# Tuning a minibinder against RlpA

The target is the endolytic peptidoglycan transglycosylase RlpA from Psychrobacter, and the starting design is a helical minibinder of 85 residues. All structures and outcomes here are computed by a prediction model, not measured.

Target sequence: MKKLFMPFTLMLATMLTVPANAGMASWYGPGFHGKKTASGAIYNMYAMTAAHKSLPFGSKVKVTNLNNNKSVVVKINDRGPFKPGRIIDLSKKANQMISCNLCKVDVEVLRRGK

Starting design: MSEFARRLLEEAVEIFIYAKAAGAPLRSAVKDIYQDLYENVESLSEEDAEELLRELREAMEAQVPVDGSFDHMRDLLLEAVREAR

Folding the sequences together gives this model.
Amino acid sequence: MKKLFMPFTLMLATMLTVPANAGMASWYGPGFHGKKTASGAIYNMYAMTAAHKSLPFGSKVKVTNLNNNKSVVVKINDRGPFKPGRIIDLSKKANQMISCNLCKVDVEVLRRGK
Amino acid sequence: MSEFARRLLEEAVEIFIYAKAAGAPLRSAVKDIYQDLYENVESLSEEDAEELLRELREAMEAQVPVDGSFDHMRDLLLEAVREAR
Repeated sequence: MKKLFMPFTLMLATMLTVPANAGMASWYGPGFHGKKTASGAIYNMYAMTAAHKSLPFGSKVKVTNLNNNKSVVVKINDRGPFKPGRIIDLSKKANQMISCNLCKVDVEVLRRGK
Repeated sequence: MSEFARRLLEEAVEIFIYAKAAGAPLRSAVKDIYQDLYENVESLSEEDAEELLRELREAMEAQVPVDGSFDHMRDLLLEAVREAR
């Protein structure tokens, strides 16, 4: 009798290999809606945007909450965060969509901006 | 001010130093400082917040001209501290 043969997918190995671009994510906090970002664009807390220390403005990145595996795609339009251990600040909307409360994330560059 | 508030002041100054070393505009440092202080607003008295903000401005002004982004952050934080009470 043939037992259940499910090909073992080593998904856990990919989850355990945290890339160099992993770190803590935060969000802007209340009160910055409508303020100018480092790119010159206006921060819209409902838009899918983020701040990053060095990626070109206009870069598209996939941010995955490593605790719950939820992901969003955001456009980089601001600089920061500069607190050690933090790698990205999300808009309020992006933060809510991955249920992040000072959460560990992976940041994957989908397209570099110009 | 309390020992807790003094530690927050030291963290805020560190954020400013890191951002300045990275060549970031002042408003980017101010945004990150606000995030750090706001995360702790429930543990921060209004008196301590006022003193912290005054000392932080003095520390930053020793290095760069401080602009209206600091004043905006100050108003947001004090309002948040008052609402937490």

The binder rests mainly on its second helix. There K31, Y34, Q35 and Y38 meet the target's stretch from W27 to F32, while K31, D36 and E39 form salt bridges with the target's D89, K83 and R86, respectively. The first helix and the following loop cover the target's F82 to P84, and the fourth helix reaches its G31 and K35.

Each mutant is built on the running best, which begins as this design.

## 1. K31R

The K31R mutant's affinity for the target is estimated to be higher than that of the starting design. Lysine lies against the target's Y28 and F32 and pairs with its D89. Arginine keeps these contacts, adding a salt bridge to the target's D78 and a hydrogen bond to its R79 backbone. The broad guanidinium group probably suits a site with several acceptors. K31R is carried forward.

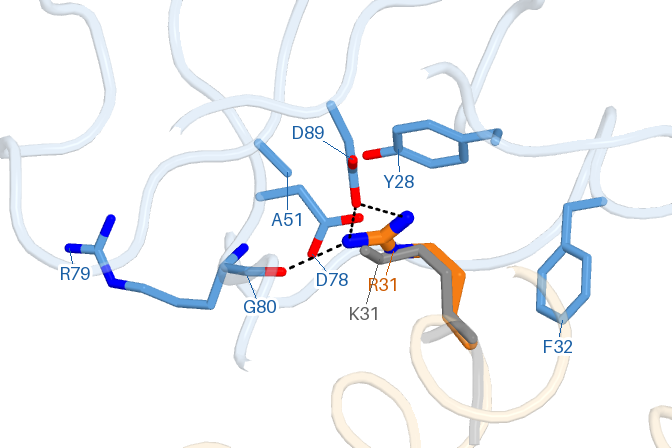
K31R near the target's Y28, F32, D78, R79 and D89, with the old side chain gray, the new one orange and target residues blue. Each close-up shows one of several predicted models, with close polar atoms joined by dashes; the description keeps to bonds found in a majority of the models.

## 2. Y34I

With Y34I, the binder is predicted to bind far more loosely than the running best. Tyrosine sits against the target's G29 and F32 and hydrogen-bonds to its P30 backbone. With isoleucine, the model cannot place the binder reliably. A short, branched side chain may be unable to cover this loop as a ring does. Y34 stays.

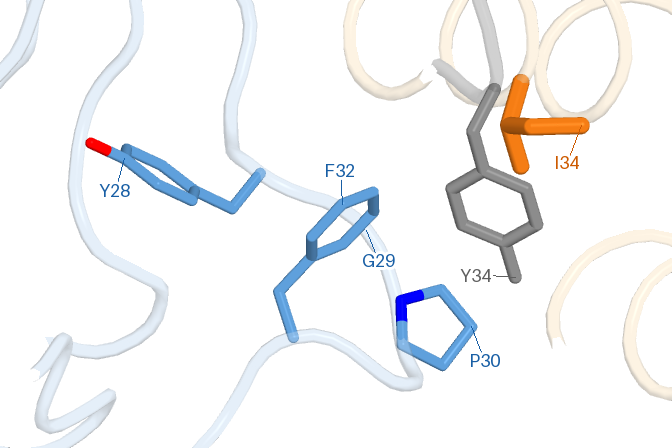
Y34I beside the target's Y28, G29, P30 and F32.

## 3. R27T and Y34F

In simulations of the complex, the mutant with R27T and Y34F is predicted to bind much less favorably than the running best. No dependable pose emerges. Threonine shortens a side chain that reached the target's K36 and T37, and phenylalanine removes the tyrosine hydroxyl near its P30. Either change could be responsible, and neither is kept.

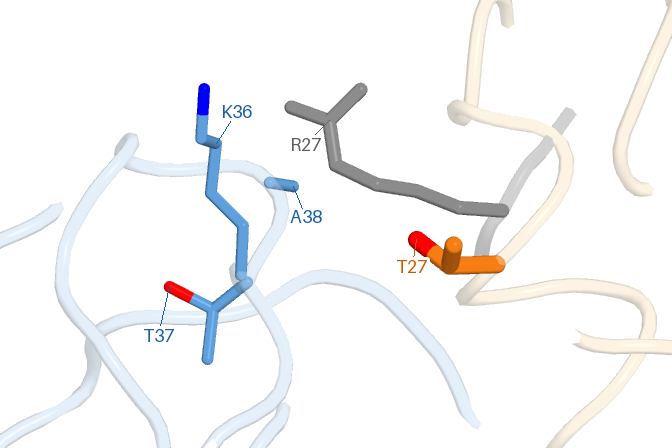
R27T beside the target's K36, T37 and A38.

## 4. R27Y

The estimated affinity of the R27Y mutant is lower than that of the running best. Arginine leans on the target's K36, despite their like charges, and hydrogen-bonds to its T37 backbone. Tyrosine only grazes this stretch, and the binder's P25 loses the target's A38. A new salt bridge from the binder's D36 to the target's R86 apparently does not compensate. R27 stays.

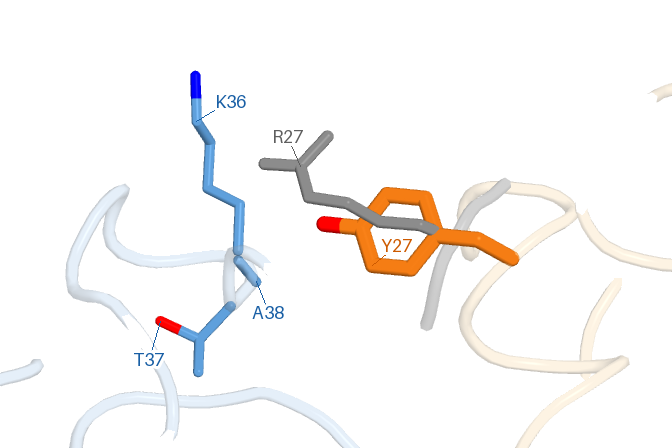
R27Y with the target's K36, T37 and A38.

## 5. D32S

D32S is expected to make the binder hold the target more tightly. Aspartate hydrogen-bonds to the backbone of the target's F82 and K83, but sits close to its negatively charged D89. Serine keeps the bond to F82 without that repulsion, which plausibly explains the gain. The first helix also changes partners: I15 picks up the target's F82 as A22 loses it, and Y18 trades the target's P84 for K53. D32S joins the running best.

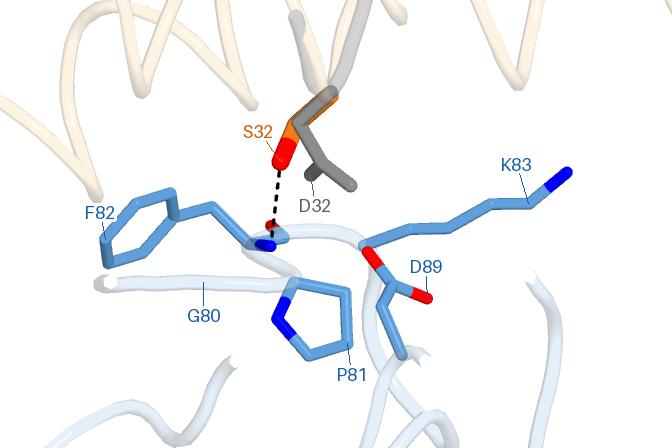
D32S among the target's P81, F82, K83 and D89.

## 6. R27D

In the modelled complex, the R27D mutant is predicted to bind less favorably than the running best. An acid beside the target's K36 might seem attractive, yet aspartate hardly reaches it, and the hydrogen bonds to the target's K36 and T37 backbone disappear. Together with R27Y, this suggests that reaching the backbone matters more than matching the nearby charge. Arginine is retained.

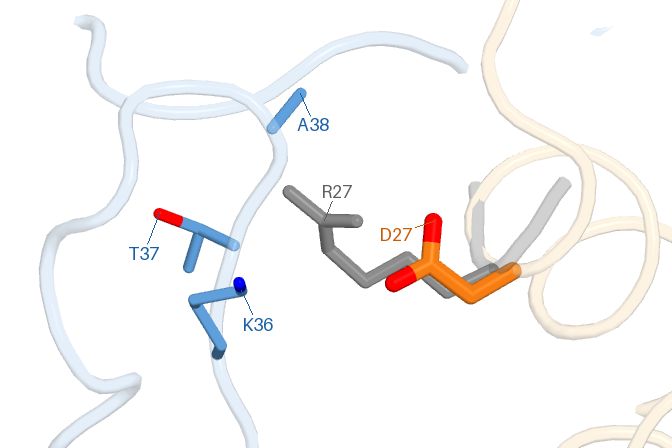
R27D near the target's K36, T37 and A38.

## 7. Q35M and Q63R

The mutant with Q35M and Q63R has a higher estimated affinity than the running best. The binder's Q35 hydrogen-bonds to the target's S26, D89 and W27 backbone, whereas methionine simply rests against W27. Nonpolar contact may be worth more here than polar bonds that compete with water. Position 63, in the third helix, has no lasting contact with the target in either form, but the two effects cannot be separated. Both replacements are carried forward.

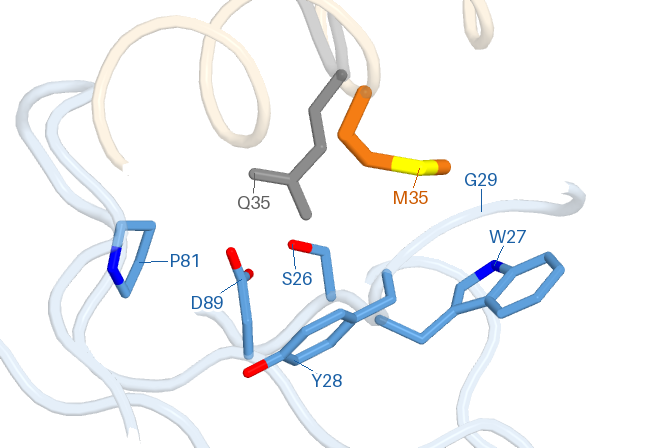
Q35M with the target's S26, W27, Y28 and D89.

## 8. R31F

With R31F, predicted binding is far looser than for the running best, and the binder's placement becomes uncertain. A phenyl ring could in principle meet the target's Y28 and F32, but it cannot supply arginine's salt bridges to the target's D78 and D89 or its hydrogen bond to R79. The site appears to need polar partners. R31 stays.

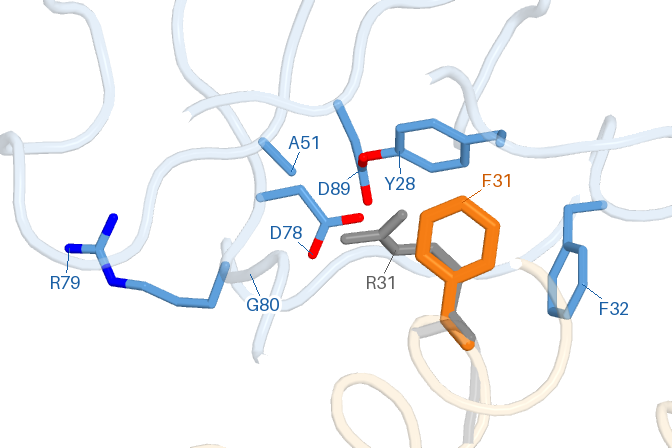
R31F laid onto the earlier design's pose, among the target's Y28, F32, D78, R79 and D89.

## 9. Y38K

From the computed complex, the Y38K mutant is expected to bind less favorably than the running best. Tyrosine lies against the target's P30, a common ring-on-ring arrangement, while lysine merely brushes its G29. The binder's Y34 also loses the target's G29 and P30, and its E11 loses a salt bridge to K83, although M35 gains the target's Y28. The ring may help seat its neighbours, and it is kept.

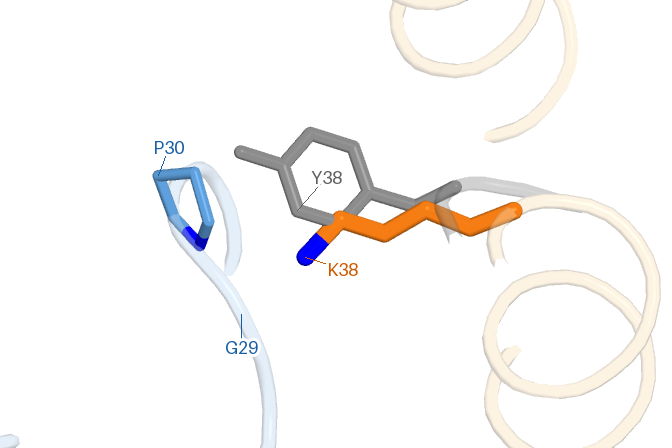
Y38K beside the target's G29 and P30.

## 10. E11L, S28R and Y34D

With E11L, S28R and Y34D, affinity is estimated to be far lower than for the running best. The model finds no trustworthy arrangement. E11L removes the charge that pairs with the target's K83, S28R puts a long cation where serine skims the target's D78 and R79, and Y34D replaces the ring on the target's G29 and F32 with an acid. Any of these could hurt, and all are discarded.

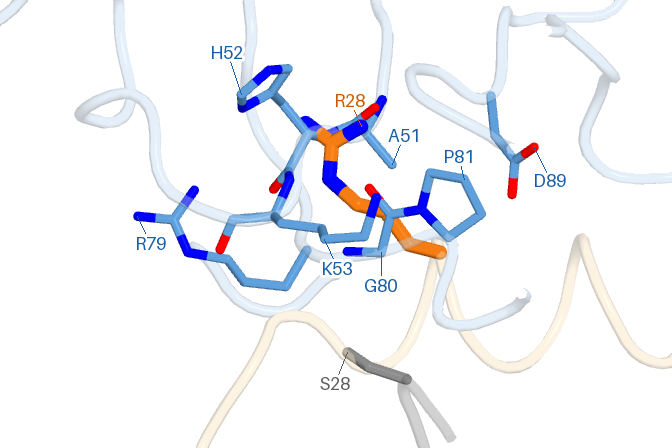
S28R laid onto the earlier design's pose, near the target's K53, R79, G80 and P81.

## 11. A19L

A19L is predicted to loosen binding greatly. Alanine's methyl group sits against the target's F82, and with leucine there is no convincing pose. The likely reason is lack of room: a larger hydrophobic side chain helps only if it has space to fill. Alanine remains in the running best.

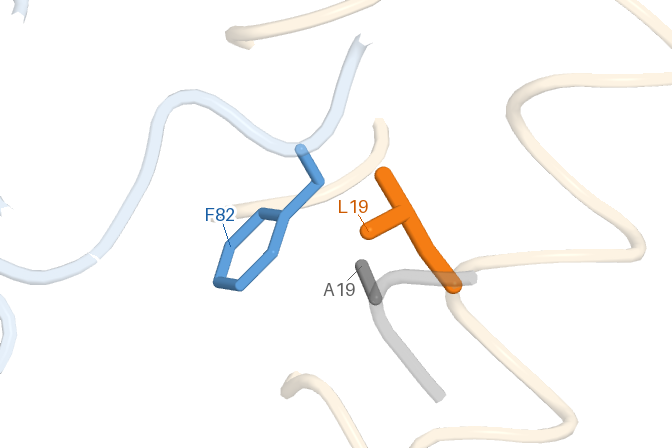
A19L next to the target's F82.

## 12. L76M

In simulations, the L76M mutant is predicted to bind less favorably than the running best. Both side chains reach from the fourth helix to the target's G31 and F32, so the contacts do not explain the difference. L76 stays.

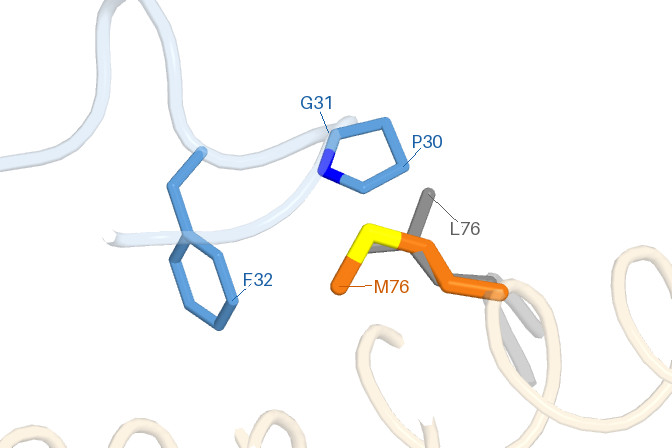
L76M against the target's P30, G31 and F32.

## 13. E39D

The E39D mutant's estimated affinity falls below that of the running best. Both acids form a salt bridge with the target's R86, and the binder's M35 even gains contact with the target's Y28. The contacts offer no clear cause, though aspartate is shorter and generally less suited to a helix. Glutamate is kept.

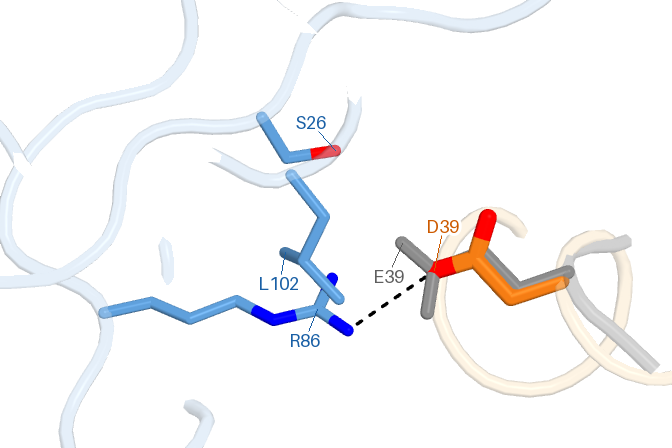
E39D near the target's S26, R86 and L102.

## 14. R31Q

With R31Q, the binder is expected to bind more loosely. Glutamine still lies against the target's Y28 and F32 and hydrogen-bonds to the Y28 backbone, but arginine's links to the target's D78, D89 and R79 are gone. The binder's R27 also stops leaning on the target's K36. A neutral polar group seems a partial substitute, better than phenylalanine but unable to pair with the acids. R31 stays.

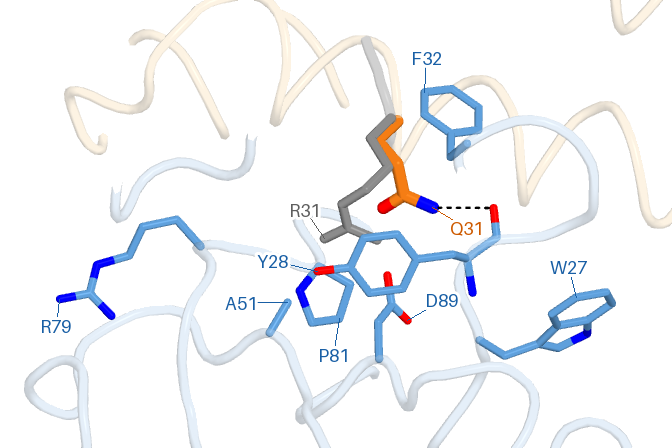
R31Q among the target's Y28, F32, R79 and D89.

## 15. Y18A

In simulations of the complex, the Y18A mutant is predicted to bind more favorably than the running best. Tyrosine contacts the target's K53 and F82, whereas alanine scarcely meets F82, and the binder's S32 also stops resting against that ring. Lost contacts do not account for a gain, but perhaps the bulky side chain hindered the first helix from settling. Y18A is carried forward.

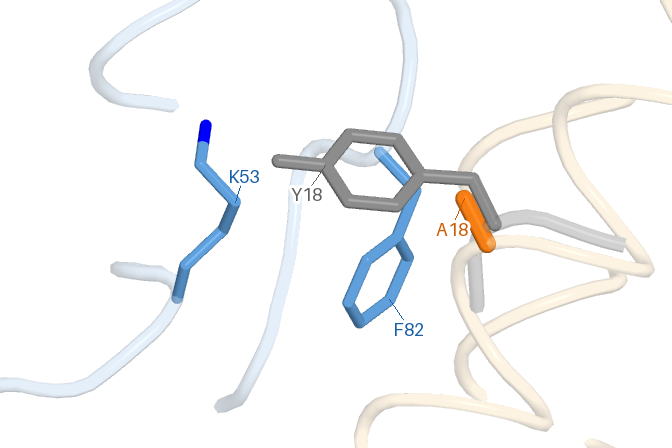
Y18A with the target's K53 and F82.

## 16. A19G, Y34W and D36N

The mutant with A19G, Y34W and D36N is estimated to have higher affinity than the running best. Glycine leaves only faint contact with the target's F82. Tryptophan keeps the hydrogen bond to the target's P30 backbone and covers its P30 and F32, where tyrosine covered G29 and F32. Asparagine stays against the target's K83, exchanging a salt bridge for a hydrogen bond. The broader ring may help, but no single replacement can be credited. All three are kept.

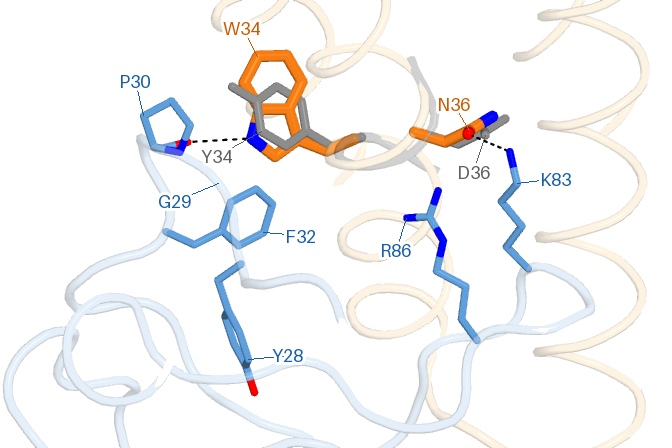
Y34W and D36N with the target's G29, P30, F32, K83 and R86.

## 17. G19L and H72N

With G19L and H72N together, modelled binding is far looser than for the running best, and no reliable pose is found. Leucine again puts bulk beside the target's F82. Asparagine replaces a histidine that hydrogen-bonds to the target's G31 backbone and touches its F32 and K35. Given the A19L result, leucine could be enough to explain the loss, so the effect of H72N is unresolved. Neither is adopted.

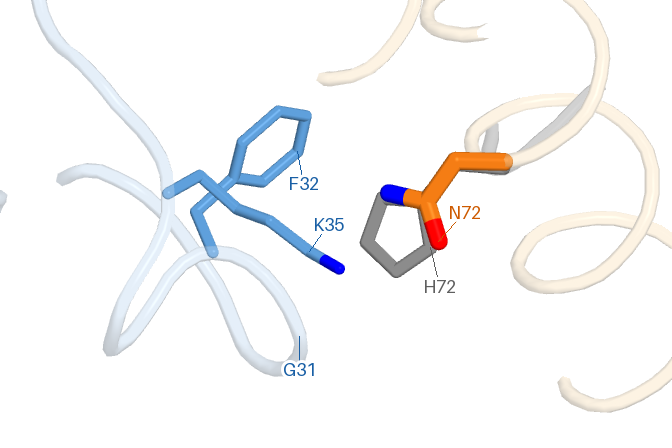
H72N near the target's G31, F32 and K35.

## 18. A24H

The computed A24H complex is less favorable than that of the running best. Histidine keeps alanine's contact with the target's F82 and adds one with its R79. However, the binder's S28 loses both its hydrogen bond to the target's D78 and its contact with R79. The larger ring probably disturbs the fit of this neighbour. A24 stays.

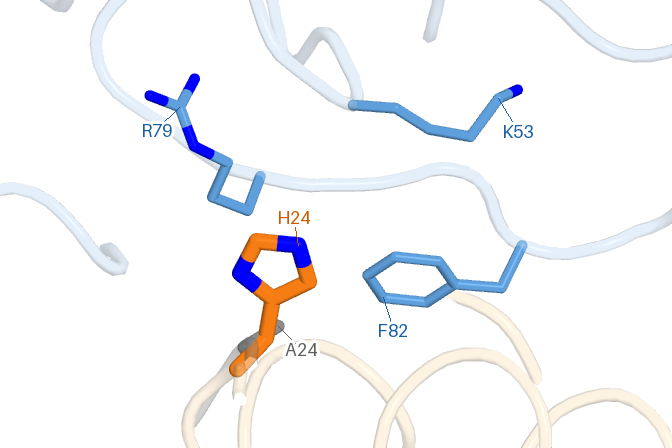
A24H beside the target's K53, R79 and F82.

## The final design

The best design overall is mutant 16, which carries Y18A, A19G, K31R, D32S, Y34W, Q35M, D36N and Q63R. It is predicted to bind far better than the starting design, with a confidently modelled interface.

Final sequence: MSEFARRLLEEAVEIFIAGKAAGAPLRSAVRSIWMNLYENVESLSEEDAEELLRELREAMEARVPVDGSFDHMRDLLLEAVREAR

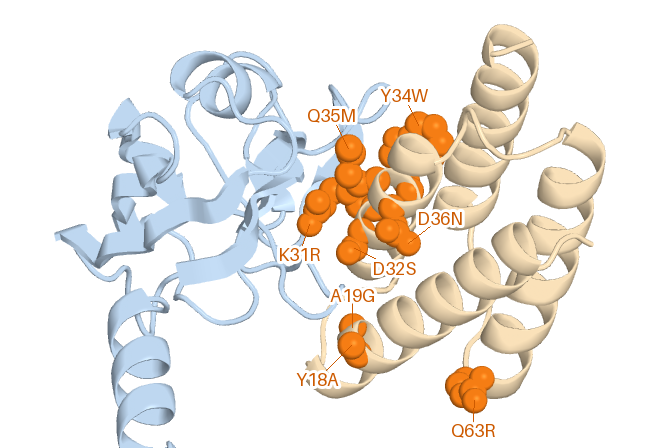
The whole final complex, with the target pale blue, the binder pale orange and side chains that differ from the start as orange spheres.

## What this target wants

The predictions favor an interface carried by the binder's second helix. Arginine at 31 lies against the target's Y28 and F32 while pairing with its D78 and D89. Arginine at 27 reaches the target's backbone at K36 and T37. Position 32 does better with a small, neutral hydrogen-bonding residue than with an acid close to the target's D89.

Along the target's loop from G29 to F32, the predictions favor tyrosine or tryptophan at binder position 34, tyrosine at 38 and leucine at 76. Glutamate at 39 is preferred to aspartate opposite the target's R86. The binder's W34, M35, N36 and G19 arrived in combinations, so their individual value is uncertain, as is that of the retained E11, S28 and H72.

Around the target's F82, the predictions favor small side chains at binder positions 18, 19 and 24. They argue against adding bulk there, removing the positive charge at 31, giving up the rings at 34 and 38, or sacrificing the backbone hydrogen bonds at 27 for an apparent charge match.